# Designing an antibody against an Escherichia helix-turn-helix protein

The target is a helix-turn-helix domain-containing protein from Escherichia: LNLLSIHSESLIKKKLLLENTSFSKLLLDTRMAFAIKLLKQNRPLKQVSKSCGFSSISYFVCLFRQYYNCTPCEYVKHQLSSGK

The starting antibody Fv, numbered sequentially along each chain: VH: DVQLQESGPSLVKPSQTLSLTCSVTGDSITYGYGSWIRKFPGNRLEYMGYVDDDGDTYYNPSLKSRISITRDTSKNQYYLDLNSVTTEDTATYYCANIVDMYWGQGTLVTVSA VL: DIVLTQSPATLSVTPGNSVSLSCRASQSVGNVLHWYQQKSHESPRLLIKFASMLDSGIPSRFSGSGSGTDFTLSINSVETEDFGMYFCQQDESDLLTFGGGTKLEIK

All structures and binding outcomes here are computed predictions, untested by experiment.

## 1. What do light-chain F50N and D91S do?

Result: The mutant ranks worse than the starting design, our baseline. The mutations trade an aromatic ring in CDR-L2 and a negative charge in CDR-L3 for small polar groups. Neither antibody has a reliable modelled position on the target, so contacts cannot explain the drop.

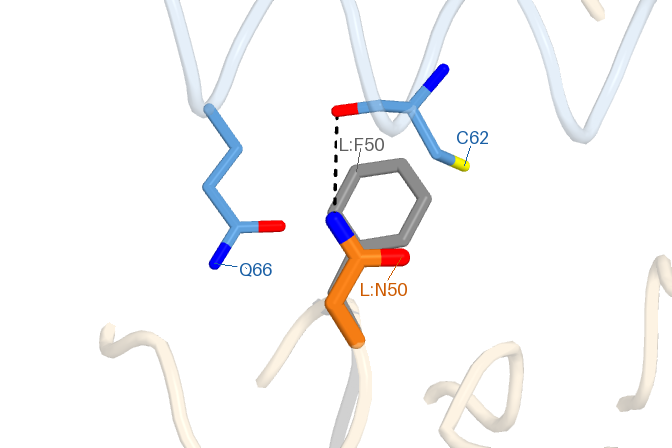
Light-chain F50N near target C62 and Q66, with the old binder overlaid on the new pose (old side chain gray, new orange, target blue). Only one of the repeated predictions is pictured each time, with dashes for its possible hydrogen bonds; the text counts only contacts that most of the models share.

## 2. How do heavy-chain Y33F and V99Q fare?

Result: The mutant comes out ahead in the prediction and becomes the baseline. The antibody now settles into a defined pose. In CDR-H1, F33 rests against target L45, K46 and I57, while Q99 in CDR-H3 meets target V61. Dropping tyrosine's hydroxyl may suit this largely greasy patch, though either mutation could be responsible.

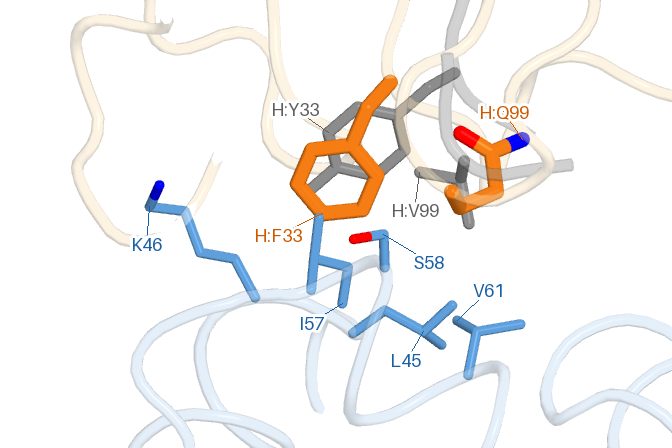
Heavy-chain Y33F and V99Q with target L45, K46, I57 and V61.

## 3. What happens with heavy-chain I98L and light-chain D94E?

Result: The pair ranks far worse. In the baseline, I98 in CDR-H3 lies against target I57, and D94 in CDR-L3 forms a salt bridge with target K46. The mutant has no dependable pose. Both swaps preserve chemistry, which suggests that branching or reach matters at one or both sites.

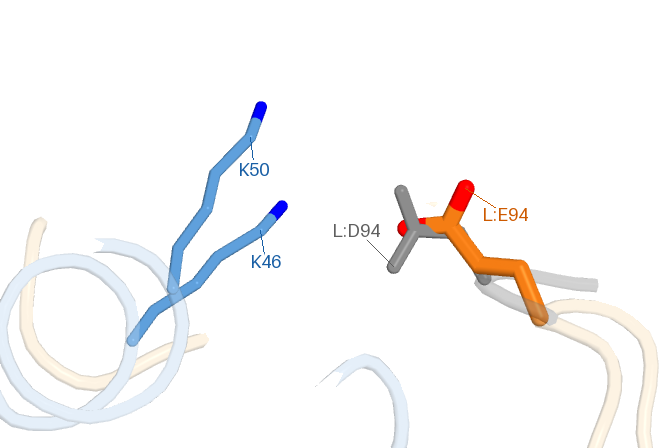
Light-chain D94E beside target K46 and K50.

## 4. What about heavy-chain Y31W and D53Y?

Result: This mutant falls far behind in the prediction. Y31 in CDR-H1 had covered target C73 and V76. D53 in CDR-H2 had nestled against target P44 and L45, hydrogen-bonding to the backbone of L45 and K46. The model can no longer place the antibody reliably, perhaps because the larger rings crowd the site or tyrosine cannot reproduce those bonds.

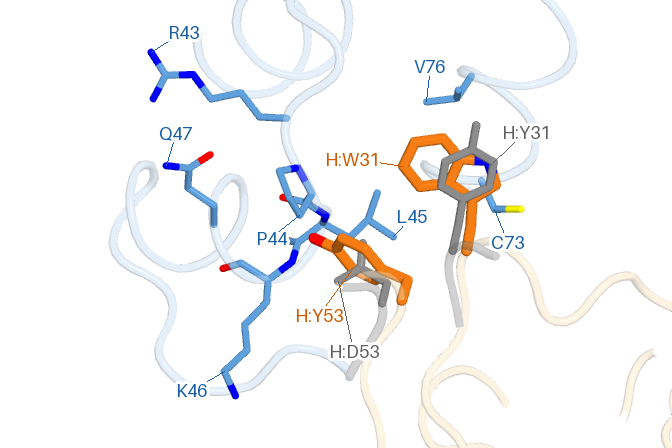
Heavy-chain D53Y and Y31W overlaid on the earlier pose, near target P44, L45, K46, C73 and V76.

## 5. Where do heavy-chain Y31L and G32E lead?

Result: The mutant ranks better, and both CDR-H1 mutations are kept. L31 covers target C73 and V76 as tyrosine did, so an aliphatic side chain appears sufficient there. E32 only grazes C73, where glycine had no consistent contact.

Elsewhere, heavy-chain Q99 reaches target I57, light-chain V32 meets Y59, and light-chain E92 gains a backbone hydrogen bond with S55. Heavy-chain F33 loses L45. The gain may come from this wider resettling.

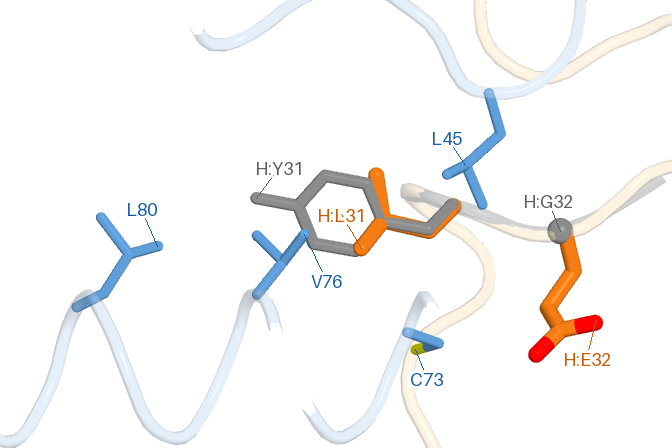
Heavy-chain Y31L and G32E with target L45, C73, V76 and L80.

## 6. What do heavy-chain I98V and light-chain N31V change?

Result: Together they come out ahead in the prediction, giving a new baseline. In CDR-H3, I98 was by now only brushing target I57 and S58, whereas the smaller V98 packs against I57. In CDR-L1, V31 turns asparagine's glancing contact with target Y59 into proper packing. Both plausibly improve the fit between nonpolar surfaces.

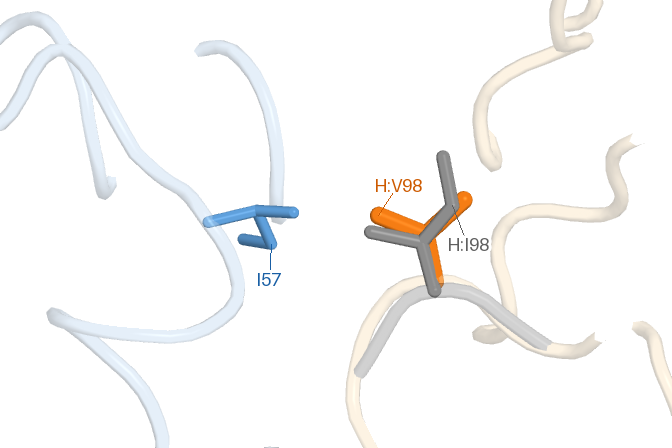
Heavy-chain I98V beside target I57.

## 7. How do heavy-chain Y58Q and Q99W compare?

Result: They rank far worse, and the pose becomes uncertain. Y58 in CDR-H2 had leaned on target K46, and Q99 on target I57 and V61. Tryptophan may be too bulky for the space beside those helical residues, or the lysine may need the neighboring aromatic ring.

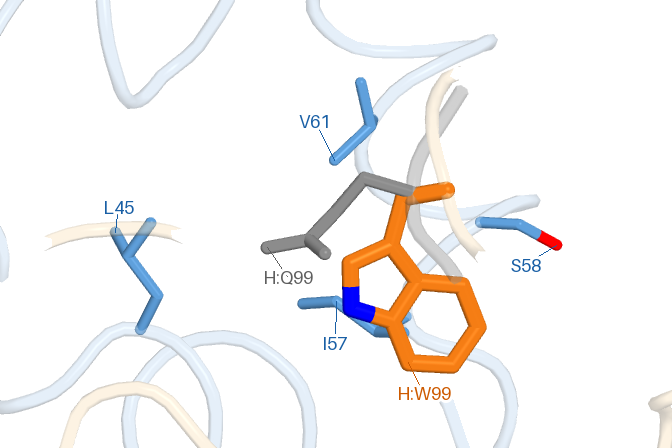
Heavy-chain Q99W overlaid on the earlier pose, with target L45, I57, S58 and V61.

## 8. What follows from heavy-chain F33V and light-chain E92S?

Result: The prediction puts this mutant far behind, with no trustworthy pose. F33 had spanned target K46 and I57, a distance valine probably cannot cover. E92 in CDR-L3 had hydrogen-bonded to the target's loop residue S55 through both backbone and side-chain interactions, and serine may be too short to keep the latter.

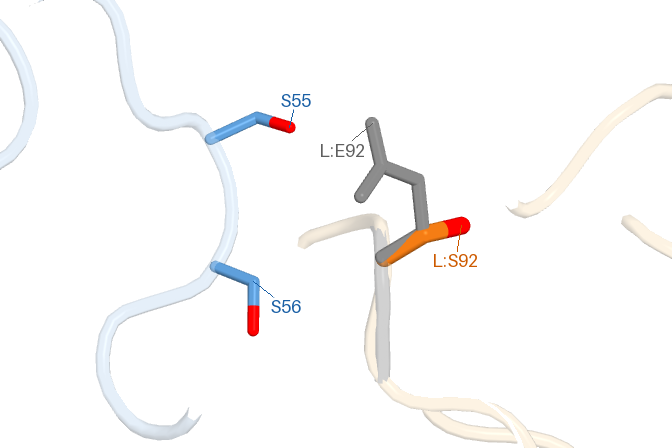
Light-chain E92S overlaid on the earlier pose, near target S55 and S56.

## 9. What is the effect of heavy-chain F33Y and Q99N?

Result: The mutant ranks far worse and lacks a settled pose. Tyrosine returns a hydroxyl to the ring that sat against target K46 and I57. Asparagine keeps glutamine's amide but is a carbon shorter, so it may fall short of target I57 and V61.

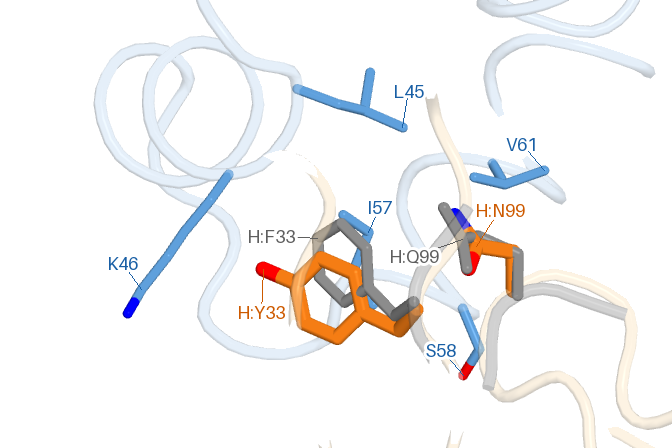
Heavy-chain Q99N and F33Y with target K46, I57 and V61.

## 10. And heavy-chain F33Y with Q99D?

Result: This version also lands far behind in the prediction, again without a reliable pose. Aspartate is short and would bring a charge toward the nonpolar I57 and V61 of the target. Since F33Y is shared with the previous mutant, it could explain both drops, leaving the effect of position 99 unresolved.

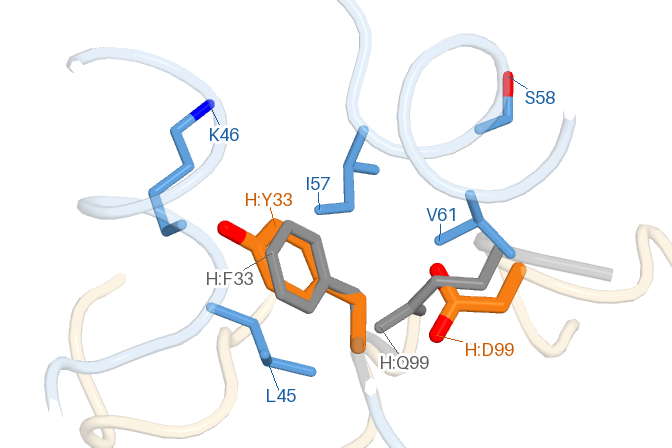
Heavy-chain Q99D and F33Y overlaid on the earlier pose, with target K46, I57 and V61.

## 11. What comes of heavy-chain F33V and D54L?

Result: The combination ranks far worse, with no convincing placement on the target. It removes the ring beside target K46 and I57 and makes the CDR-H2 aspartate touching target P44 hydrophobic. Both F33V mutants fare badly, which points toward a need for the ring, although neither isolates it.

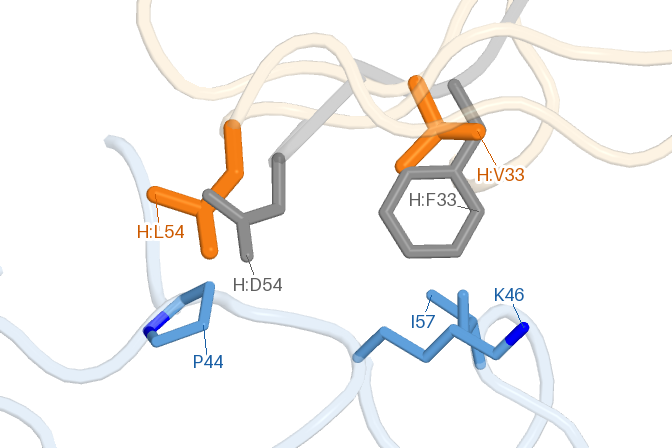
Heavy-chain F33V and D54L near target P44, K46 and I57.

## 12. What do light-chain S93T and L96H bring?

Result: The mutant comes out ahead in the prediction and takes over as the baseline. Neither CDR-L3 position touches the target consistently, before or after, and light-chain V32 loses a contact with target S56. The contacts do not explain the gain, though an effect on loop shape is possible.

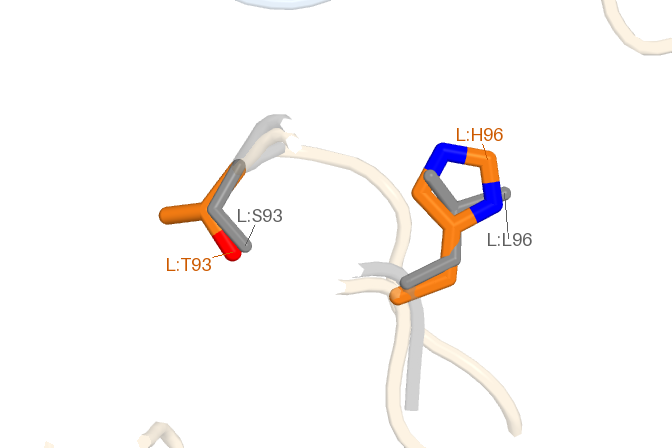
Light-chain S93T and L96H, with no target residue close enough to draw.

## 13. How do heavy-chain D27T and D52E perform?

Result: The pair ranks worse. D27 in CDR-H1 had a salt bridge with target K77, which the neutral threonine only skims. In CDR-H2, E52 lies against target K46 as aspartate did.

Heavy-chain D53 also loses its packing on P44 and its hydrogen bond to the K46 backbone, and heavy-chain V98 loses I57. Light-chain V32 regains S56. Both the missing charge pair and a nudge from the longer glutamate could contribute.

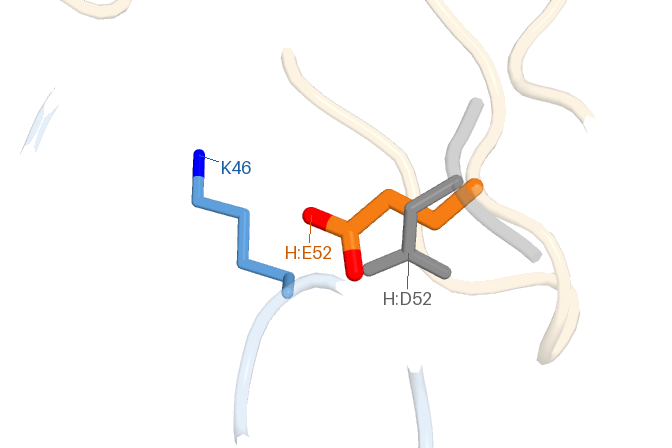
Heavy-chain D52E beside target K46.

## 14. What happens with heavy-chain V98G and light-chain D94Y?

Result: The mutant trails far behind in the prediction, and its pose is unresolved. Glycine removes the side chain that met target I57 and may loosen CDR-H3. Tyrosine removes the charge that paired with target K46. Either loss could account for the drop.

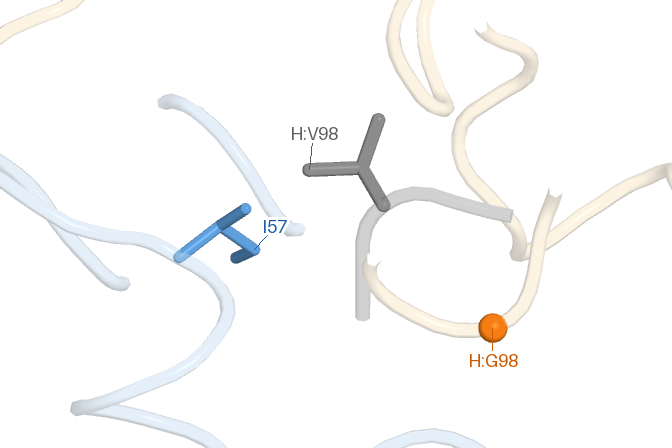
Heavy-chain V98G overlaid on the earlier pose, beside target I57.

## 15. Where do heavy-chain Y50E and D54T leave things?

Result: The mutant ranks about level, and the baseline stays. In CDR-H2, E50 replaces tyrosine's hydrogen bond to target K46 with a salt bridge, while T54 keeps aspartate's contact with target P44. Heavy-chain F33 regains L45, but light-chain D94 loses its salt bridge to K46, and heavy-chain D53 its bond to that residue's backbone. The lysine seems simply to exchange partners.

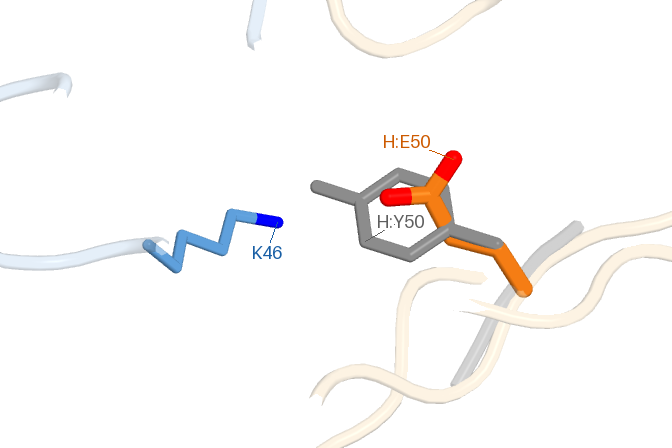
Heavy-chain Y50E beside target K46.

## The final design

The best design is mutant 12, which ranks far better than the start and has a confidently predicted interface. It carries heavy-chain Y31L, G32E, Y33F, I98V and V99Q, plus light-chain N31V, S93T and L96H.

Its sequence: VH: DVQLQESGPSLVKPSQTLSLTCSVTGDSITLEFGSWIRKFPGNRLEYMGYVDDDGDTYYNPSLKSRISITRDTSKNQYYLDLNSVTTEDTATYYCANVQDMYWGQGTLVTVSA VL: DIVLTQSPATLSVTPGNSVSLSCRASQSVGVVLHWYQQKSHESPRLLIKFASMLDSGIPSRFSGSGSGTDFTLSINSVETEDFGMYFCQQDETDLHTFGGGTKLEIK

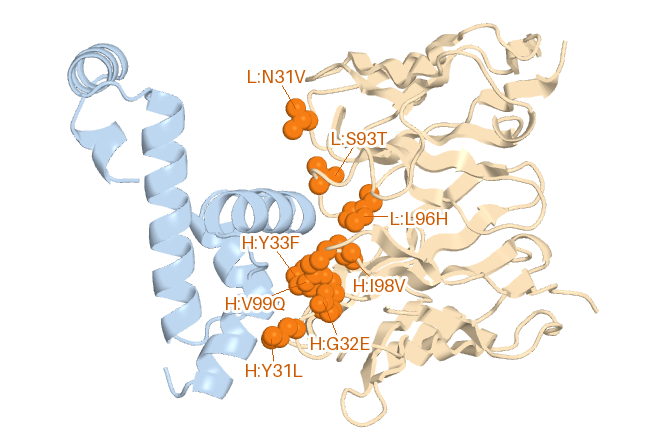
The final complex, with the target pale blue, the binder pale orange and side chains that differ from the start as orange spheres.

## What this target wants from a binder

The predictions favor closely fitted packing around target I57 and V61, supplied by heavy-chain F33, a compact V98 and the longer, neutral Q99. Hydrophobic side chains cover other helical surfaces: heavy-chain L31 on C73 and V76, light-chain V31, V32 and F50 on Y59, and light-chain F50 and M53 on C62.

The favored design also meets the target's positive charges with aspartates. Light-chain D94 pairs with K46, heavy-chain D27 with K77, and heavy-chain D100 with R65, although light-chain K49 leaves a like charge near that arginine. Heavy-chain Y50 and D52 further surround K46. Short polar side chains add hydrogen bonds, from heavy-chain D53 to the L45 and K46 backbone and from light-chain D91 to S58.

Because every mutation was tested with a partner, the cautions are tentative. The predictions lean against tyrosine or valine at heavy-chain 33, leucine or glycine at 98, bulky rings at 53 or 99, and shorter side chains at 99. They also favor keeping the aspartates at heavy-chain 27 and light-chain 94, and show no clear benefit from offering K46 another acid.